# Design review: a minibinder for a putative Listeria transcriptional regulator

The starting design is a helical minibinder of 83 residues that rests its first and third helices against a putative transcriptional regulator from Listeria.

Target sequence: MMKMDNIGYLFMNCSKKLKYELNEALMMKNITIQQWTVMNQVELNNSWGKTSTSVEIGKNLDMDKPTISGIVKRLEKKGYIIKERNIEDNRSYYLQLTSDGKHIVQACQQLSDEIVKFFLKPLTKHEITNLQNILMKLNKEEF

Starting design: SDGLTLEEKEEFVDYRLGRLYDLKGLFKASNDVEEKRAIAKEMGEILDEIPAYIKRFGLNEKDYRDEYNDFKSSYEEFRAELS

A model of the two together, with the target as the first chain:
Amino acid sequence: MMKMDNIGYLFMNCSKKLKYELNEALMMKNITIQQWTVMNQVELNNSWGKTSTSVEIGKNLDMDKPTISGIVKRLEKKGYIIKERNIEDNRSYYLQLTSDGKHIVQACQQLSDEIVKFFLKPLTKHEITNLQNILMKLNKEEF
Amino acid sequence: SDGLTLEEKEEFVDYRLGRLYDLKGLFKASNDVEEKRAIAKEMGEILDEIPAYIKRFGLNEKDYRDEYNDFKSSYEEFRAELS
């Protein structure tokens, strides 16, 4: 019988290790994981033909207004995001990735894929498939 | 002067703000008082460092003010919870 108290610890420890490796790798690109996450969300929304304000992106990512505003400001300064004036409200702006922003998102995705591949190296192909299915089931549960 | 580019100086601060974000999430998710104490301690150390690095690097404090103050407010709330 497997002891359930060990699984929670293992999840937390694996998450910490993966996030650490990802953050270290992203620092080589002068990008934080939060900055990369915001850019991914902007690109995702744009791919659906939808433009989004900073507030909407923050809501999608469950980020406080000061946090999303600071991240967007940094990304704009880096030249990765631009603001377009909202036609209906001059005081708000829609976010779009620049060409440089799209390139850095892709570079960070490639780096992330390499980190994840290395992290999962001890697993067989079958085990990786099973793990993915298990995690997908868990992510569908509301807690 | 210190051999760091402007971009490297900004990233030094951005990384610490990202660490605060992660620690805030970890604090809220933890059910272990000793883990919470360690998280809050690290947050406090980083919150002390950020203004000093902004000043040392000649960065514009205004660019970080709202985000920093929000993390500081969260930190004070966490300290109150642990007292």

Structures and outcomes alike are computed, so a prediction, not an assay, decides each comparison.

Helix 1 supplies most of the interface. Its Glu10, Glu11 and Asp22 form salt bridges with target Lys77, Lys78 and Lys19 respectively, its Lys24 pairs with target Asp64, and its Tyr21 lies against target Gln34, Met63 and Thr67. From helix 3, binder Glu67 meets target Thr67, while binder Asp70 sits by target Pro66 and Asp64. This design is the first baseline, meaning the best design so far, on which each variant is built.

## Asp22Gln

With Asp22Gln, predicted binding to the target gets worse. In the baseline, this helix 1 aspartate forms a salt bridge with target Lys19 and a hydrogen bond to target Gln34. Glutamine is longer and uncharged, so losing the ion pair is a plausible cause, though the variant has no reliable pose to confirm it. Asp22 stays.

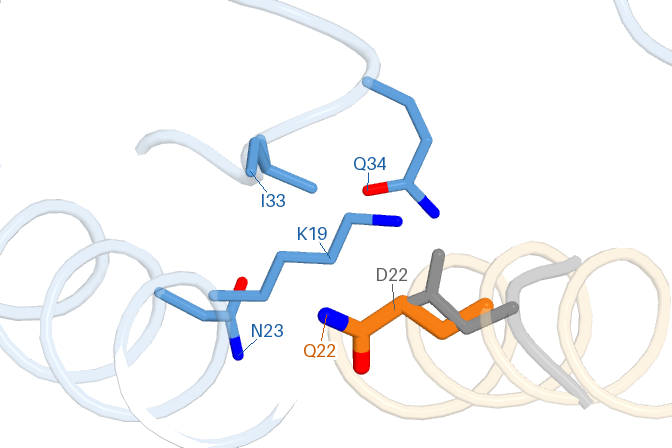
Asp22Gln, with the old side chain in gray, the new one in orange, and target residues including Lys19 and Gln34 in blue. In every panel, a dashed line is a polar contact in that particular model; some don't hold up in repeat predictions, and the text doesn't count them.

## Glu7Asp

This design tries Glu7Asp, and modelled binding holds about steady. Glu7, on helix 1, lies against target Asn30 and hydrogen-bonds to it, whereas the shorter aspartate hardly reaches it. That contact appears to contribute little. The baseline is unchanged.

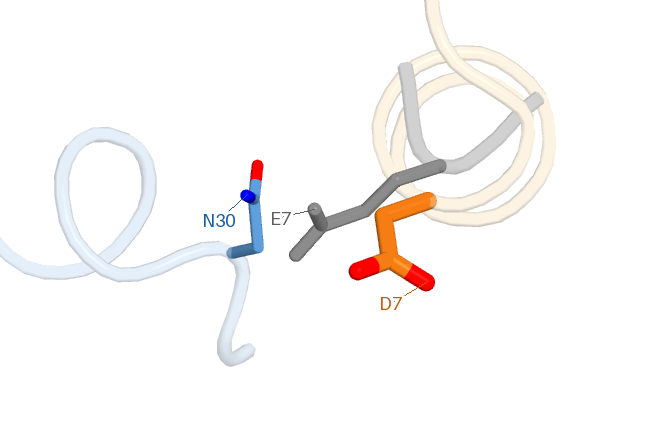
Glu7Asp beside target Asn30.

## Tyr21Ala

Tyr21Ala leaves predicted affinity diminished versus the baseline. A methyl group cannot cover the surface that the ring occupies across target Gln34, Met63 and Thr67. Lost packing is the likely explanation, although the variant cannot be placed with confidence. The tyrosine is kept.

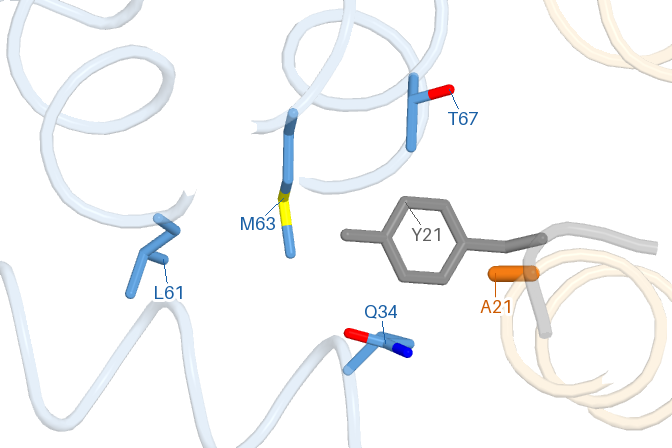
Tyr21Ala among target Gln34, Leu61, Met63 and Thr67.

## Glu67Asp

Within the binder, Glu67Asp decreases computed affinity for the target. The helix 3 glutamate rests on target Thr67. Aspartate keeps the charge but is one methylene shorter, which suggests that reach matters here, though its own contacts are uncertain. The substitution is dropped.

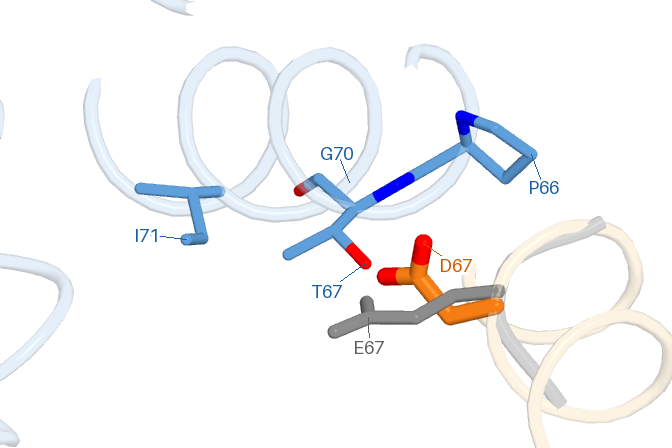
Glu67Asp, with the variant laid onto the baseline pose, near target Pro66, Thr67, Gly70 and Ile71.

## Glu7Lys/Asp66Pro

When it comes to Glu7Lys/Asp66Pro, predicted binding gets worse. The first substitution reverses the charge beside target Asn30. The second puts proline into helix 3, at a position that only grazes target Pro66. Proline lacks the backbone hydrogen that a helix uses for bonding and may distort it, but with no dependable pose and two changes at once, neither can be singled out. Neither is kept.

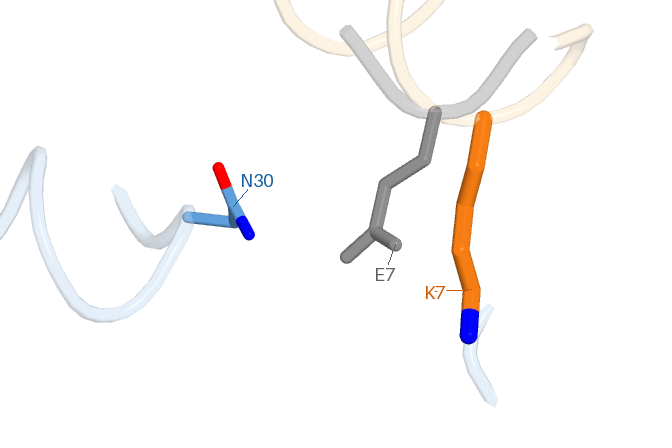
Glu7Lys beside target Asn30.

## Glu7Asp/Glu67Val

With Glu7Asp/Glu67Val in place, modelled binding drops. The original residues contact target Asn30 and Thr67 respectively, and the variant's placement is unresolved. Since Glu7Asp alone makes little difference, valine is the probable cause. Like aspartate, it is shorter than glutamate and less favorable in a helix, and either property could matter. The baseline stands.

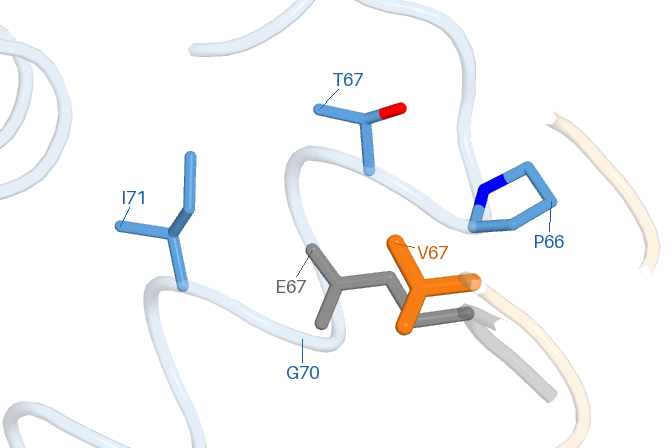
Glu67Val near target Pro66, Thr67, Gly70 and Ile71.

## Leu26Glu/Asp70Ser

For Leu26Glu/Asp70Ser, predicted affinity is improved over the baseline. On helix 1, Leu26 has no consistent partner, whereas glutamate lies against target Lys16, an opposite charge. On helix 3, serine replaces a carboxylate close to target Asp64 with a hydroxyl that hydrogen-bonds to it, and it keeps the contact with target Pro66.

Both substitutions suit the local charge, but their contributions cannot be separated. The pair is carried forward as the new baseline.

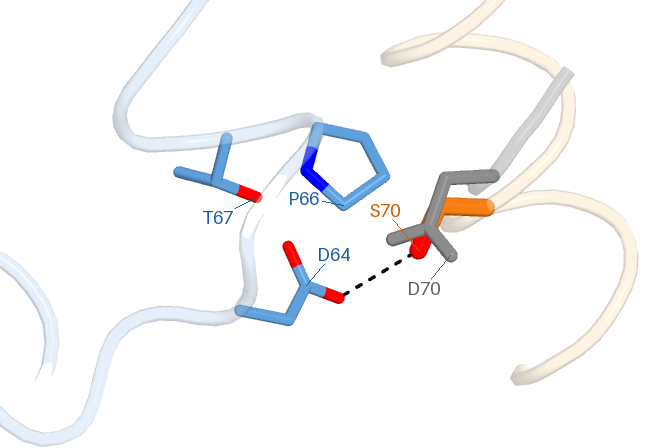
Asp70Ser beside target Asp64, Pro66 and Thr67.

## Asp22Tyr

The Asp22Tyr substitution greatly decreases the binder's predicted affinity. It removes the carboxylate that engages target Lys19 and Gln34, and no trustworthy pose emerges. Glutamine also removes that charge, so the larger penalty here may reflect the added difficulty of fitting a bulky ring into a polar site. Asp22 is retained.

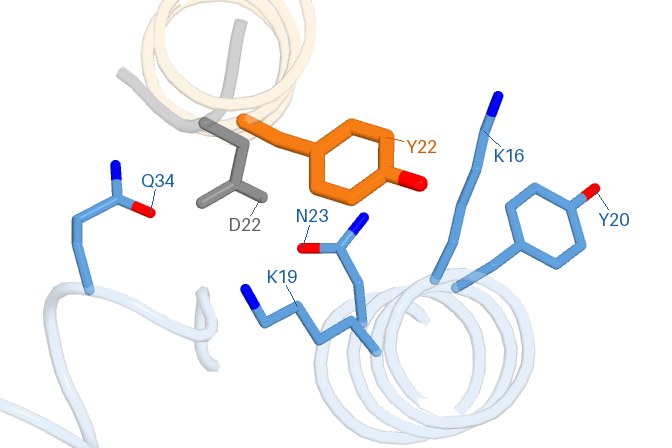
Asp22Tyr among target Lys16, Lys19, Tyr20, Asn23 and Gln34.

## Glu7His/Glu10Ala

With Glu7His/Glu10Ala, computed binding gets worse. Histidine only brushes target Asn30, and alanine gives up both the packing and the salt bridge that Glu10 makes with target Lys77. Binder Asp63 picks up a bridge to that lysine, apparently without making up the difference. Given the earlier tolerance at position 7, losing Glu10 is the likelier cause, but it is not tested alone. Both substitutions are set aside.

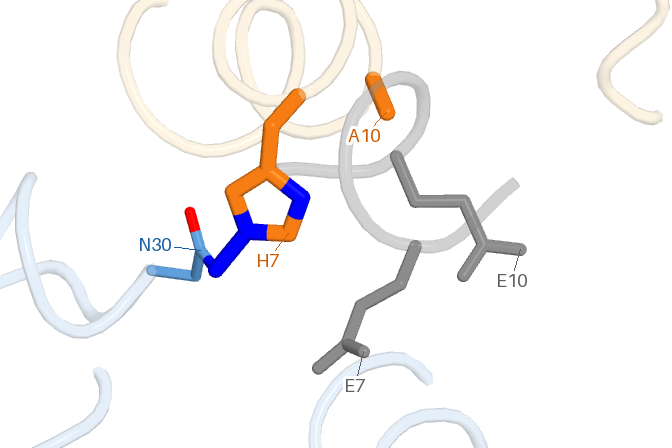
Glu7His/Glu10Ala, with the old binder laid onto the new pose and target Asn30 drawn.

## Glu7Gln/Glu35Met

This design tries Glu7Gln/Glu35Met, and predicted binding holds steady. Glutamine rests on target Asn30 much as glutamate does. On helix 2, methionine loses the salt bridge from Glu35 to target Lys16 and finds no lasting contact. That bridge seems dispensable, perhaps because binder Glu26 also sits by the lysine. The baseline does not change.

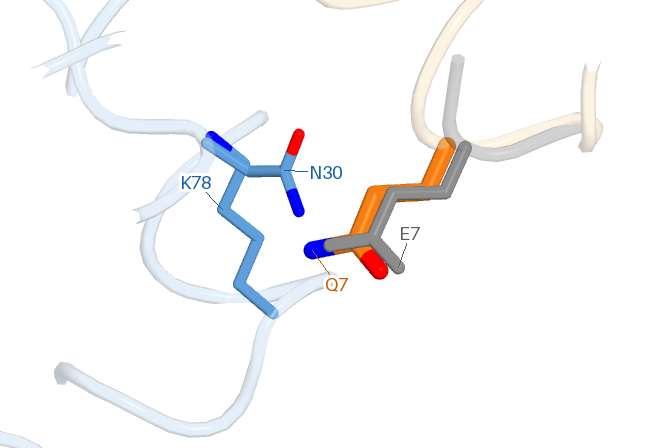
Glu7Gln near target Asn30 and Lys78.

## Tyr15Asn

With Tyr15Asn, the baseline's predicted affinity is retained. The helix 1 tyrosine lies across target Asn23 and Met27, while the smaller asparagine keeps only the methionine contact. This part of the target does not appear to require an aromatic ring. Tyr15 remains in the baseline.

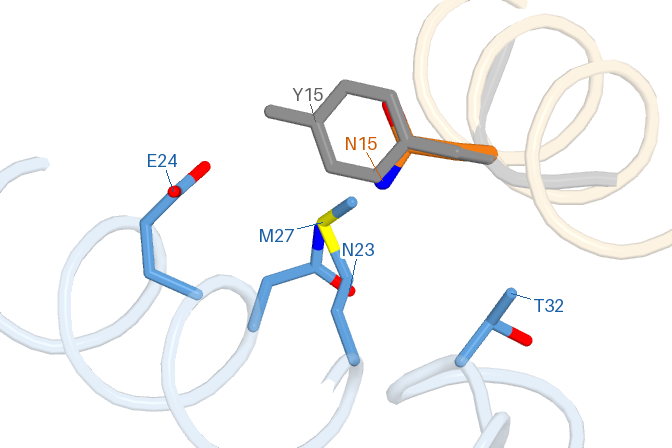
Tyr15Asn facing target Asn23, Glu24, Met27 and Thr32.

## Glu11Asn

Within helix 1, Glu11Asn greatly increases predicted affinity. Glutamate contacts target Asn30 and forms a salt bridge with target Lys78, and asparagine keeps only the first of these. The contacts therefore do not explain the gain. A shorter, neutral side chain might sit more easily among binder Glu7, Glu10 and Asp14, but that is conjecture. This design becomes the baseline.

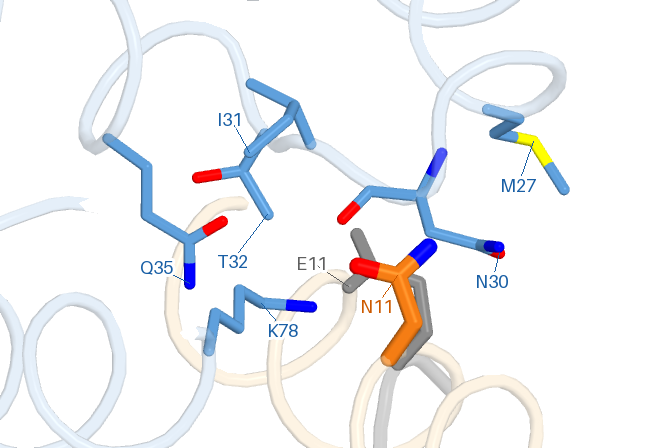
Glu11Asn with nearby target residues including Asn30, Thr32, Gln35 and Lys78.

## Tyr64Gln

When it comes to Tyr64Gln, modelled binding gets worse. Both side chains at this helix 3 position make only glancing contact with target Arg74. Elsewhere, that arginine loses its salt bridge with binder Glu67 and gains one with binder Glu10. The tyrosine may act indirectly, by helping to position helix 3, and it is kept.

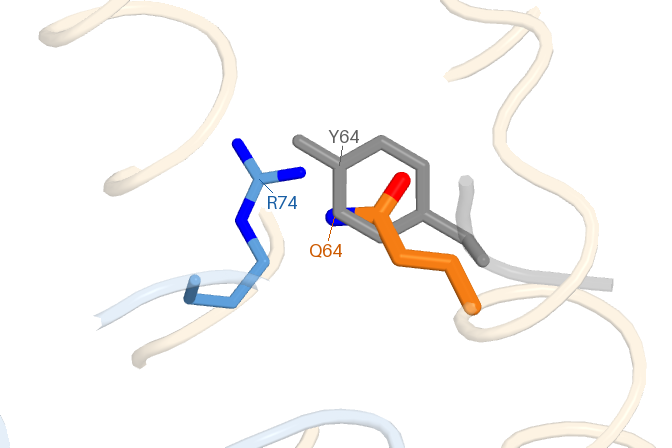
Tyr64Gln near target Arg74.

## Tyr21Phe

With Tyr21Phe in place, predicted binding rises. The ring still lies on target Gln34 and Met63, but it now touches target Asp62 instead of Thr67. Taken with the alanine result, this suggests that the site favors a large hydrophobic ring, which may settle better without a hydroxyl to accommodate. Phe21 joins the baseline.

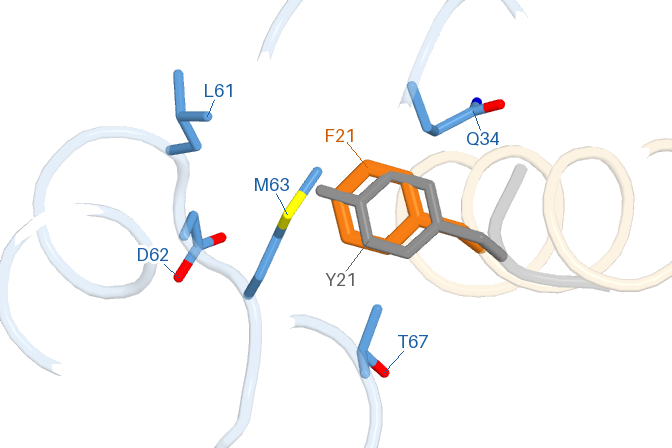
Tyr21Phe among target Gln34, Leu61, Asp62, Met63 and Thr67.

## Ser74Asp

For Ser74Asp, computed affinity stays about level with the baseline. The helix 3 serine has no regular contact with the target, and aspartate brings a negative charge near target Asp64. Any repulsion seems to cost little, possibly because solvent screens it at the edge of the interface. The substitution is not adopted.

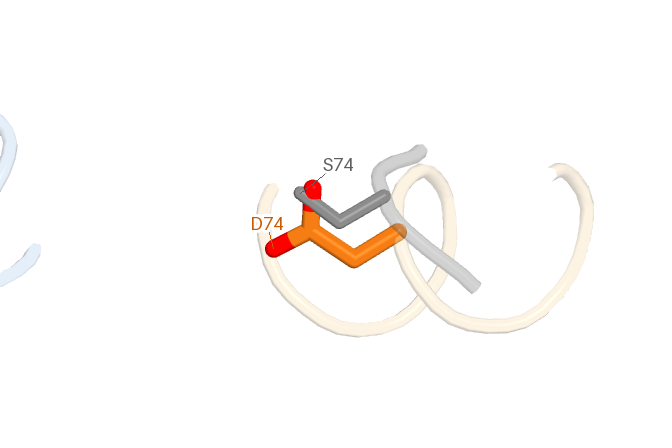
Ser74Asp, with no target residue close enough to be drawn.

## Glu7Gln

On its own, Glu7Gln does not appreciably alter predicted affinity. In this baseline, Glu7 touches target Asn30 and also forms a salt bridge with target Lys78. Glutamine keeps the former contact and loses the latter, so a charge here appears optional. The baseline keeps Glu7.

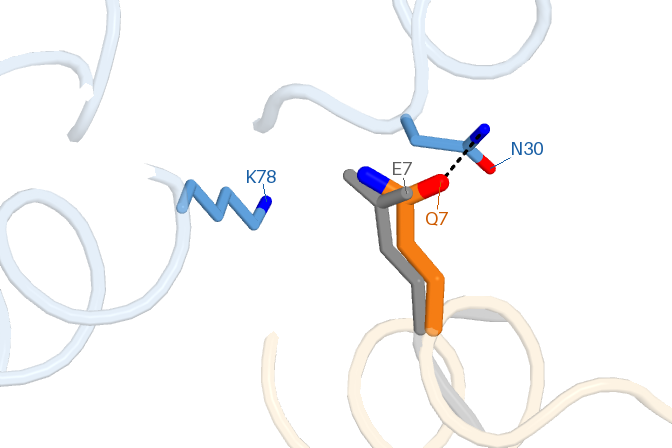
Glu7Gln alongside target Asn30 and Lys78.

## Glu7Asp/Glu26Lys

With Glu7Asp/Glu26Lys, predicted binding gets worse. Asp7 keeps the bridge to target Lys78 but no longer rests on target Asn30. Glu26 lies against target Lys16 and pairs with its charge, whereas lysine finds no stable partner. Binder Glu35 also loses its bridge to target Lys16, and binder Asp22 its packing against target Lys19.

Because Glu7Asp is neutral in the starting design, the positive charge facing these lysines is the likelier cause. Neither substitution is carried forward.

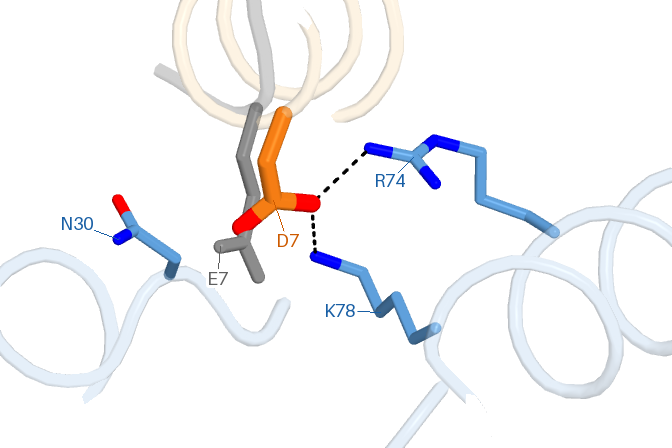
Glu7Asp with target Asn30, Arg74 and Lys78.

## Ser70Val

This design tries Ser70Val, and modelled binding holds steady. Valine trades the hydrogen bond to target Asp64 for packing against it and still touches target Pro66, while binder Glu67 loses its contact with that proline. The hydrogen bond thus seems replaceable by the packing of a small neutral side chain. Ser70 stays.

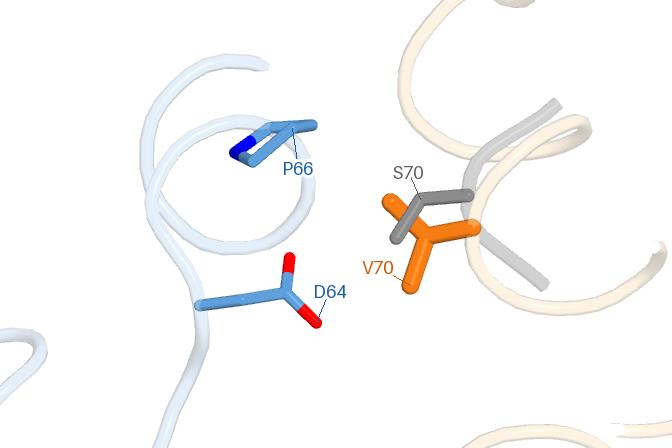
Ser70Val beside target Asp64 and Pro66.

## Glu11Asn/Tyr21Phe/Leu26Glu/Asp70Ser

The best design overall carries Glu11Asn/Tyr21Phe/Leu26Glu/Asp70Ser. Its predicted binding is far better than that of the starting design, and its interface is modelled with confidence.

Final sequence: SDGLTLEEKENFVDYRLGRLFDLKGEFKASNDVEEKRAIAKEMGEILDEIPAYIKRFGLNEKDYRDEYNSFKSSYEEFRAELS

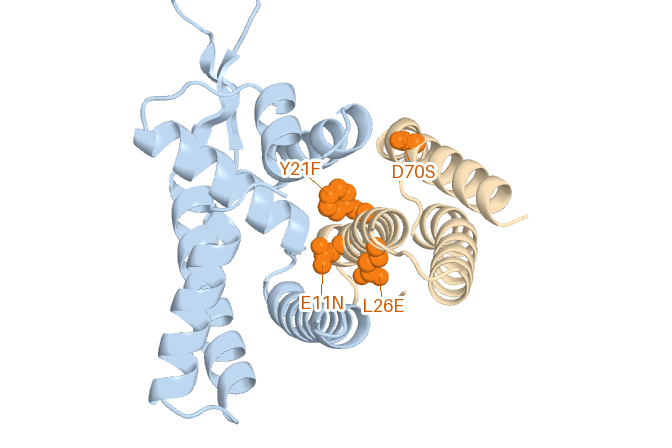
The whole final complex, with the target in pale blue, the binder in pale orange and the side chains of Glu11Asn/Tyr21Phe/Leu26Glu/Asp70Ser as orange spheres.

## What this target wants from a binder

The predictions favor an interface built around binder positions 21 and 22: an aromatic ring, preferably phenylalanine, on target Gln34 and Met63, and an aspartate engaging target Lys19 and Gln34. At position 11, beside target Asn30, they strongly prefer asparagine to glutamate, despite the lost salt bridge. On helix 3, they favor a full-length glutamate at position 67, reaching target Thr67 and Arg74, and tyrosine over glutamine at position 64.

Paired substitutions give less direct support for glutamates at binder positions 10 and 26, facing target Lys77 and Lys16, and for a small neutral residue at position 70, where serine and valine fare alike. Binder positions 7, 15, 35 and 74 each tolerate at least one replacement.

The predictions argue against cutting back the ring at position 21, replacing the acid at 22, especially with a bulky residue, and shortening the side chain at 67. More tentatively, they also disfavor a positive charge facing target Lys16 and a proline within helix 3.